# Walking a Minibinder Across an ASCH Domain

The target is an ASCH domain-containing protein from the Bacteroidota/Chlorobiota group; the sequence shown may be one domain of it. The binder is a 68-residue helical minibinder.

Target sequence: MILSFKPQFVDPILNGTKIHTIREDSTDRWKAGNSIQCATGVRSKNYNCFLESECVSVQSFEIKYYDKKTFDVFVDGKSIPLRDFKSLYLNDGFRTYSEFLEWFSSDFKGKIIHWTDFRY

Starting binder sequence: EPIYREIQEIIEAIPNPYYRRLFYNVLRELGLDIEDVTEEDFRRIVEALEEVDAEAAREWRELKRRLR

Computed backbone of the complex, before any changes:
Amino acid sequence: MILSFKPQFVDPILNGTKIHTIREDSTDRWKAGNSIQCATGVRSKNYNCFLESECVSVQSFEIKYYDKKTFDVFVDGKSIPLRDFKSLYLNDGFRTYSEFLEWFSSDFKGKIIHWTDFRY
Amino acid sequence: EPIYREIQEIIEAIPNPYYRRLFYNVLRELGLDIEDVTEEDFRRIVEALEEVDAEAAREWRELKRRLR
């Protein structure tokens, strides 16, 4: 199965700092054992698969915003405490909290697609 | 000894809206009411921000310093 990435995530994936991706998956397509082709330029002449791997596991992911003040992040239905939030966004290839929330700037439901043995 | 007026001034001056969200999450985690935040509580808040995002903590410290 093909996973499309922006160019900024190529080096973090290859050097092992980005160890998962978070995607919408309302039809539950992602399961352990699924093949992964990490690629840039998907649907273009410049298609480049830069890593082949395997989905090791999935975890449910949700972010919920309340009243423009607070928010919660849930993994497998459990709220993530602040001390674990930094590792979450770093493991997803973001450098800062702000980059992560700019990417997930509204309510979101999906899956964490793991290609390592790491789990939350 | 609450510093609520200073807190409101920092909130209005924060250029990055995501640092405001993190601040509110920190208040919730520390069990602090924004109106009752003291100078000591502010130090606890900045320490918690540092654990998540050093840039957010630096921004809050810098804005607090400018109000003095």

The binder covered a mostly greasy, aromatic surface of the target. On one side lay strand residues Tyr65, Tyr66 and Lys69 to Asp72, where Phe71 offered a ring and Asp72 a negative charge. In the middle, one helix presented Leu82, Phe85 and Tyr89, with Arg83 and Lys86 at its edge. On the other side lay Tyr97, Ser98, Leu101 and Glu102. The binder's second helix spanned much of this surface, and its third helix leaned on Leu82 and Tyr97.

The structures were all modelled, and each verdict on binding came from a predicted score for the interface, not from an experiment. Each step changed the working design, meaning the best one so far, and was compared with it. The mutations come first, so there is time to guess.

## Step 1: E51Q

E51Q replaced a charged side chain on the binder's third helix with a neutral one of similar size. Computed binding stayed about level, and the working design was kept. Glu51 had only grazed the target's Lys86, and Gln51 touched Arg83 and Lys86 just as lightly. With so little contact at stake, a small effect was unsurprising.

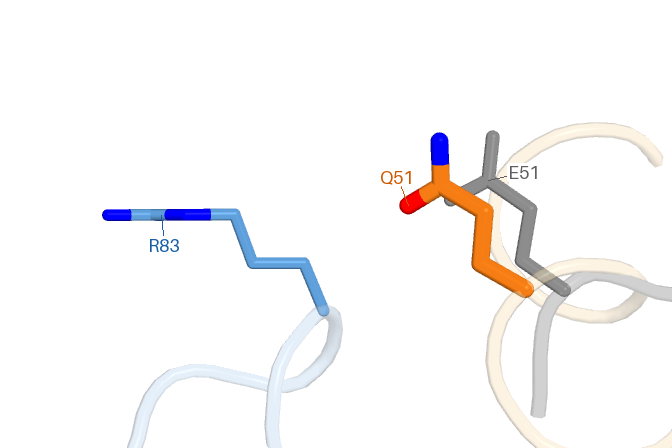
Close-up of E51Q beside the target's Arg83, with the old side chain in gray, the new one in orange and the target in blue. Each close-up shows one of several predicted models, with close polar atoms joined by dashes; some don't hold up in repeat predictions, and the text doesn't count them.

## Step 2: Y19F/R28E/E55F

Y19F and R28E fell on the binder's second helix, E55F on its fourth. Together they brought a large predicted loss, and the working design stood. Arg28 had bonded to Thr70 and to the backbone of Phe71, and had formed a salt bridge with Asp72. Glutamate would put a negative charge near that aspartate, a likely contributor. The model gave no trustworthy bound arrangement, so the three effects could not be separated.

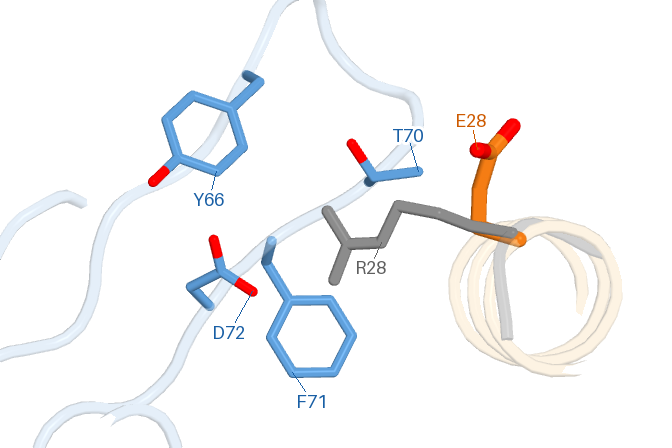
R28E laid onto the earlier design's pose, near the target's Thr70, Phe71 and Asp72.

## Step 3: Y19D/R21Y/R28K

These three mutations all sat on the second helix. The modelled interface deteriorated badly, and none was carried forward. Tyr19 had made slight contact with the target's Tyr97 and Ser98, while Arg21 had packed against Tyr65, Lys68 and Phe71. Lysine at 28 kept the positive charge, so charge alone does not explain the result. With no reliable new pose, the cause remained open.

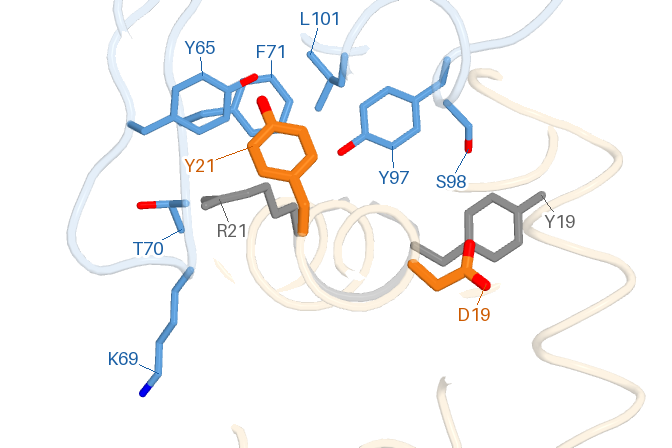
R21Y and Y19D laid onto the earlier design's pose, near the target's Tyr65, Phe71 and Tyr97.

## Step 4: N16V/E29F/V52N

N16V changed a loop, E29F the second helix and V52N the third. Computed binding went down sharply, so the working design was retained. Asn16 had bonded to Ser98, Glu29 had packed on Leu82, and Val52 had rested against Leu82 and Tyr97. Placing polar asparagine among those greasy neighbors may have hurt, but the modelled pose was too uncertain to show which change mattered.

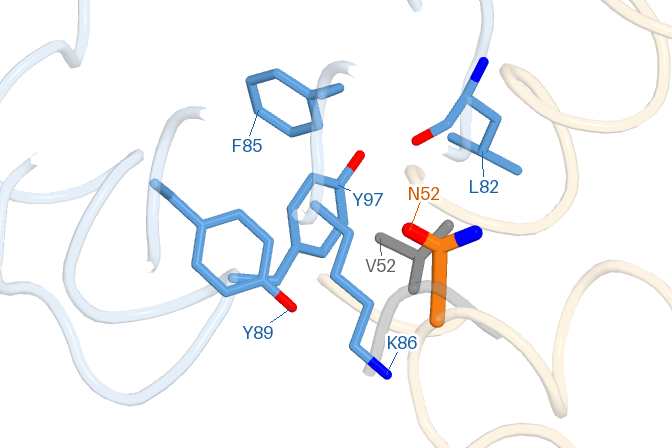
Close-up of V52N among the target's Leu82, Phe85, Tyr89 and Tyr97.

## Step 5: Y18L

Y18L traded an aromatic residue near the start of the second helix for a smaller, aliphatic one. It gave a predicted gain and became the working design. Leu18 kept its backbone hydrogen bond to Tyr97 and its packing on Tyr97, Ser98 and Leu101; only the contact with Glu102 disappeared. Arg21 also gained a bond to the backbone of Thr70. A compact greasy side chain perhaps suited this patch better.

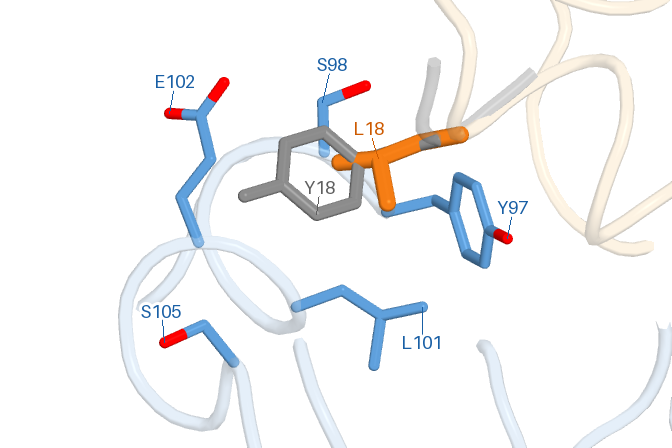
Close-up of Y18L beside the target's Tyr97, Ser98, Leu101 and Glu102.

## Step 6: L18K/V26L/R28S

All three mutations lay on the second helix, now carrying Leu18. The predicted loss was large, and the working design did not change. L18K put a charge where leucine had packed on Tyr97 and Leu101, while R28S removed the partner of Asp72. Either could have contributed. V26L was a milder swap opposite Leu82, but without a dependable pose its part was unknown.

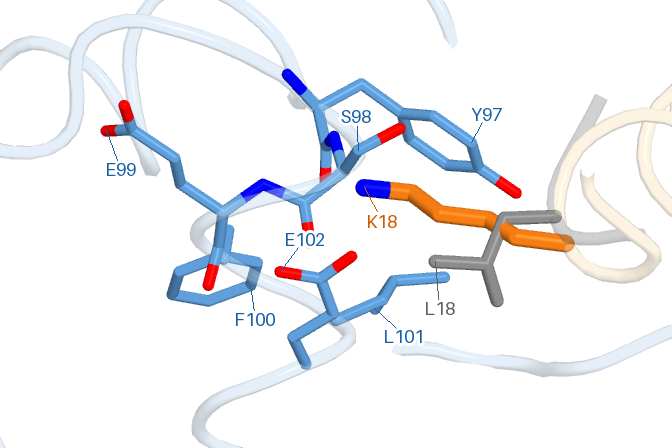
L18K laid onto the earlier design's pose, near the target's Tyr97, Ser98 and Leu101.

## Step 7: R21T

R21T shortened a long side chain in the middle of the second helix. The modelled interface deteriorated plainly, though not drastically, and Arg21 stayed. It had packed on Tyr65, Lys68, Lys69 and Phe71 and bonded to the backbones of Lys69 and Thr70. Thr21 kept only Phe71. As this was a single mutation, the loss belonged to it, probably because threonine was too short to reach the rest.

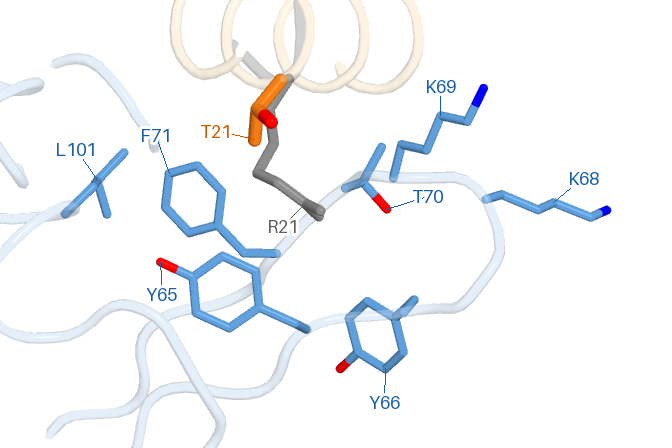
Close-up of R21T near the target's Tyr65, Lys68, Lys69 and Phe71.

## Step 8: Y24R/R28M/V52T

Y24R and R28M altered the second helix, V52T the third. Computed binding fell far, and the working design held its place. Tyr24 had packed on Lys69, so arginine would set two positive charges near each other; R28M, meanwhile, gave up the salt bridge with Asp72. Those are plausible costs, but no convincing pose emerged to weigh them against V52T.

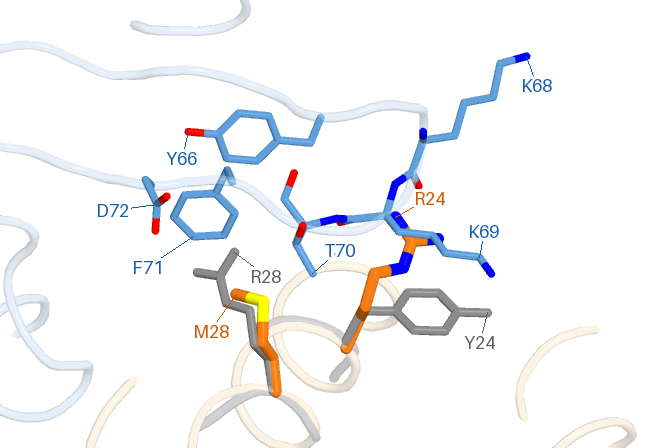
R28M and Y24R laid onto the earlier design's pose, near the target's Lys69, Thr70 and Asp72.

## Step 9: L18H/R21E/R28K

Here the second helix changed at three positions again. The result was a large predicted loss, and all three were dropped. This time the contacts could be read. His18 still packed on Tyr97, Ser98 and Leu101 but lost the backbone bond to Tyr97. Glu21 merely brushed its neighbors. Lys28 kept Asp72 and the Phe71 backbone but let go of Thr70. The weakened hold at 21 was one likely cause among several.

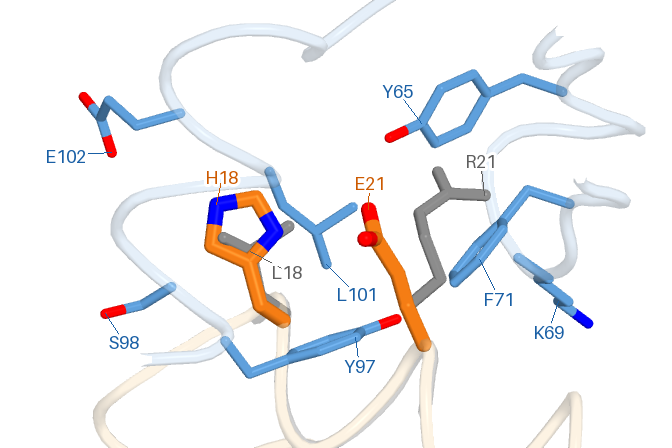
Close-up of R21E and L18H near the target's Phe71, Tyr97 and Leu101.

## Step 10: N25Q

N25Q lengthened a side chain on the second helix while keeping its chemistry. Even so, the modelled interface deteriorated severely, and Asn25 remained. Gln25 still bonded to the backbone of Phe71 and packed on its ring, and it reached Leu82. Farther along, though, Asn16 lost Ser98 and Leu18 lost Tyr97. The extra length may have disturbed how the helix sat.

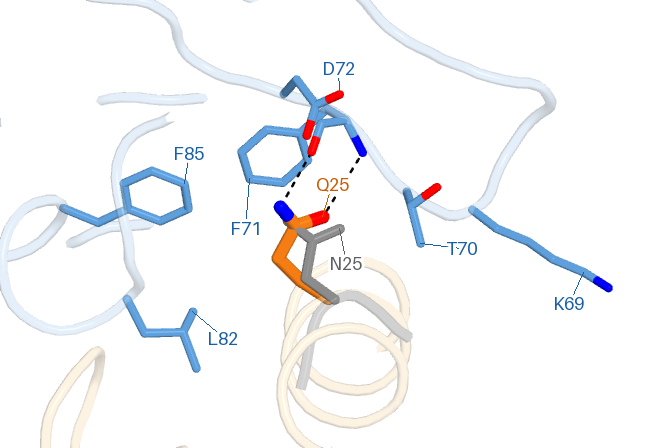
Close-up of N25Q near the target's Thr70, Phe71 and Leu82.

## Step 11: R21M/E47A/E51Q

R21M changed the second helix, E47A and E51Q the third. Computed binding went up, and all three were carried forward. Met21 packed on Tyr65, Lys68, Thr70 and Phe71, giving up arginine's backbone bonds. Methionine's long, greasy side chain may have suited the aromatic neighbors. Residue 47 had no steady target contact, and E51Q alone had earlier made no difference, but the gain still belonged to the set.

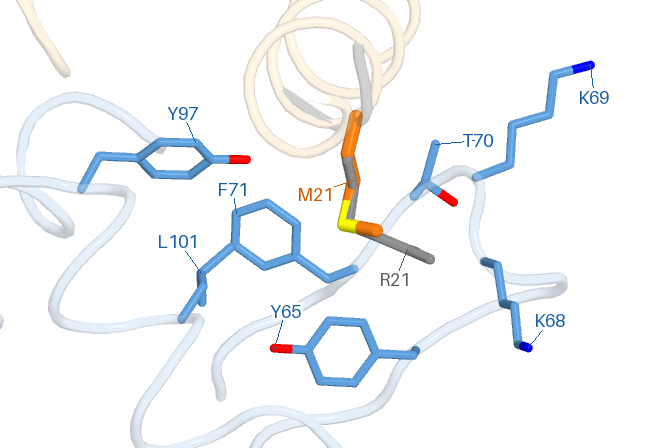
Close-up of R21M near the target's Tyr65, Lys68, Thr70 and Phe71.

## Step 12: V26A

V26A trimmed a small greasy side chain on the second helix. The predicted loss was large, so Val26 was kept. It had packed on Leu82, and Ala26 hardly reached that residue. New contacts from Met21 to Lys69 and from Glu29 to Pro81 did not make up for it. The likeliest reason was a gap left beside Leu82.

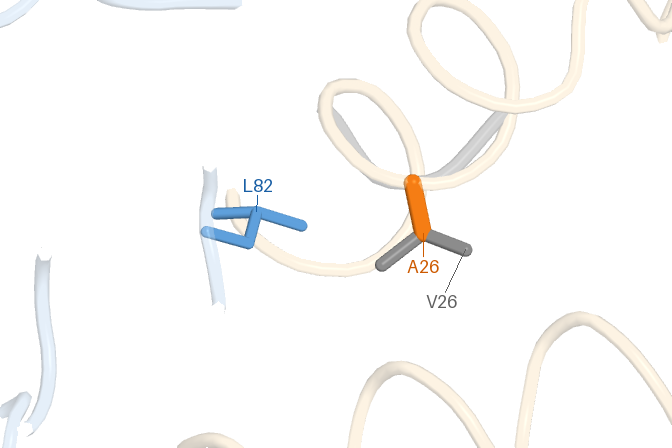
Close-up of V26A beside the target's Leu82.

## Step 13: M21L/L27A/Q51M

M21L and L27A fell on the second helix, Q51M on the third. Computed binding dropped steeply, and the working design stayed. Leu21 still packed on Phe71 and Thr70 but exchanged Tyr65 and Lys68 for Lys69. Elsewhere, Leu18 lost Tyr97 and Asn16 lost Ser98. Leu27 had no steady target contact, so if L27A mattered, it may have been through the binder's own packing.

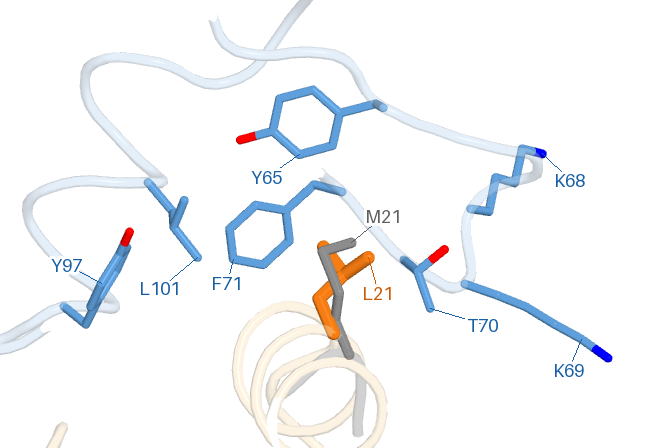
Close-up of M21L near the target's Tyr65, Lys68, Lys69 and Phe71.

## Step 14: L18R/M21T/E29Y

These mutations struck three contact positions on the second helix. The modelled interface deteriorated greatly, and none was adopted. L18R placed a charge where leucine had packed on Tyr97 and Leu101, M21T shortened a reaching side chain, and E29Y replaced one that had bonded to the backbone of Leu82. Loss of greasy contact was a fair suspicion, but the uncertain pose left the blame shared.

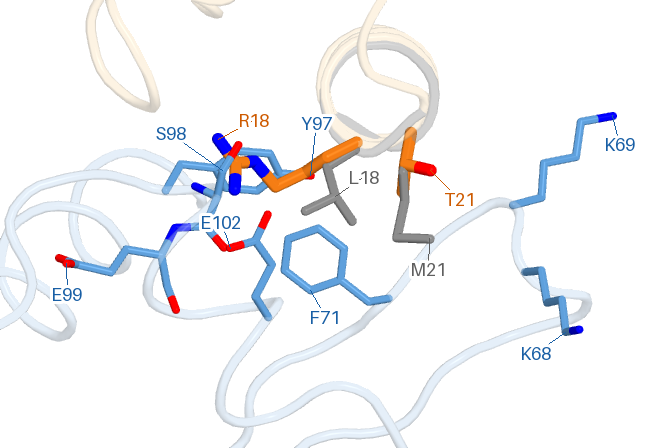
M21T and L18R laid onto the earlier design's pose, near the target's Phe71, Tyr97 and Ser98.

## Step 15: V26A/A48V/R66E

V26A returned, now with A48V on the third helix and R66E on the fourth. This set brought a predicted gain and became the working design. Ala26 again barely met Leu82, but Val48 now packed on it, and Gln51 packed on Arg83. Val48 probably restored the greasy contact that Ala26 gave up. Glu66 had no steady target contact, and its share was not isolated.

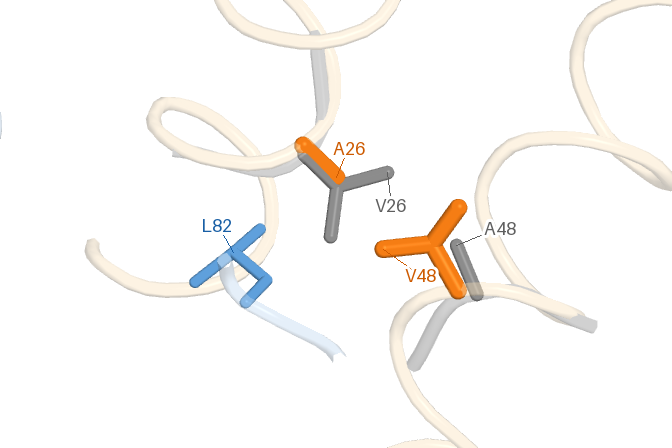
Close-up of V26A and A48V beside the target's Leu82.

## Step 16: N25P/E29D/V52Q

N25P and E29D altered the second helix, V52Q the third. A large predicted loss followed, and the working design was left alone. Asn25 had bonded to the backbone of Phe71, Glu29 to that of Leu82, and Val52 had packed on Leu82, Phe85 and Tyr97. Proline tends to disrupt a helix, which may have weighed heavily, though the pose was too doubtful to apportion the damage.

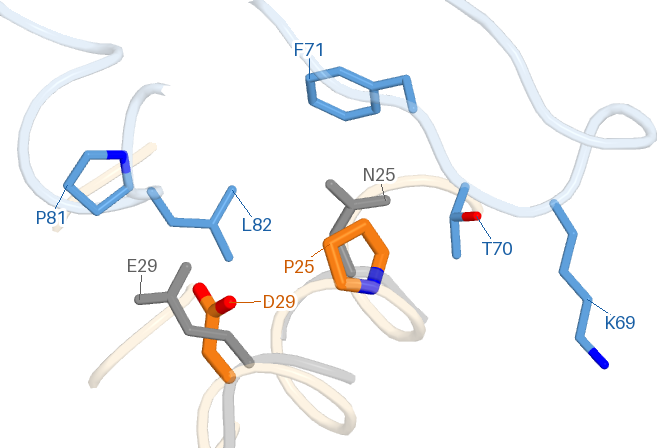
N25P and E29D laid onto the earlier design's pose, near the target's Phe71, Pro81 and Leu82.

## Step 17: L22K/V48E/D53A

L22K changed the second helix, V48E the third and D53A the loop after it. Computed binding went down heavily, and the working design survived intact. Leu22 and Val48 had both packed on Leu82, so two charged replacements there were a likely problem. Asp53 had also bonded to the backbone of Tyr97, which alanine's side chain cannot do. No reliable pose separated these effects.

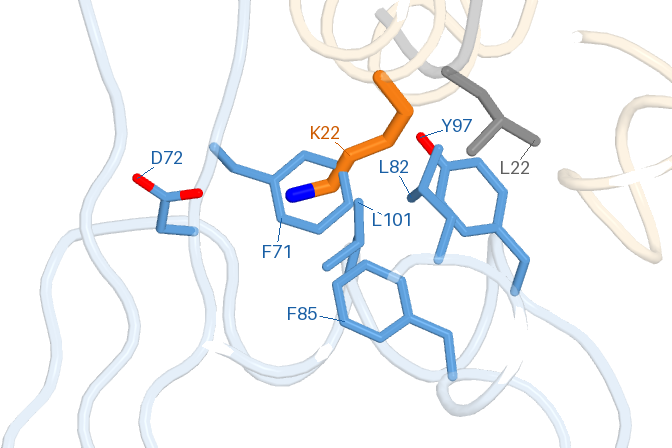
L22K laid onto the earlier design's pose, near the target's Leu82, Tyr97 and Leu101.

## The final design

The best design was the one from step 15. It carried Y18L, R21M, V26A, E47A, A48V, E51Q and R66E, and its predicted improvement over the start was large, with a confidently modelled interface.

Final binder sequence: EPIYREIQEIIEAIPNPLYRMLFYNALRELGLDIEDVTEEDFRRIVAVLEQVDAEAAREWRELKRELR

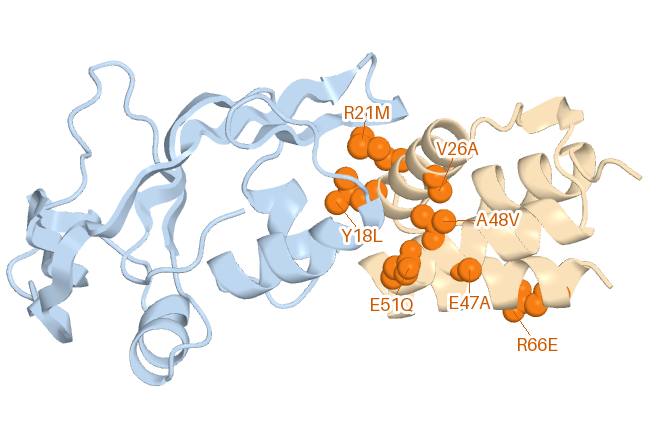
The whole final complex, with the target in pale blue, the binder in pale orange and the side chains that differ from the start as orange spheres.

## What this target wants from a binder

The predictions favored a greasy second helix with a few well-placed polar anchors. At position 18, facing the target's Tyr97 and Leu101, leucine outscored tyrosine on its own; lysine, histidine and arginine appeared only in losing sets. Position 21 favored a long side chain reaching Tyr65, Lys68 and Phe71. Threonine was too little there, and methionine did well as part of a set.

Around the target's Leu82, the predictions favored keeping the contact filled. Alanine at 26 was costly alone but acceptable alongside valine at 48. Leucine at 22 and valine at 52 also served this greasy region, and polar or charged replacements there appeared only in losing groups.

Among the anchors, asparagine at 25 had the clearest support, since even glutamine was predicted to be much worse. Arginine at 28, facing Asp72, and aspartate at 53, bonded to the backbone of Tyr97, looked worth keeping, as did glutamate at 29 beside Leu82. Their replacements were never tested alone, so that advice is more tentative. Position 51, at the edge, tolerated glutamine.

The predictions therefore advised against charges in the greasy patches, shortened side chains with nothing to fill the gap, and proline within the second helix, though the proline was tried only in company.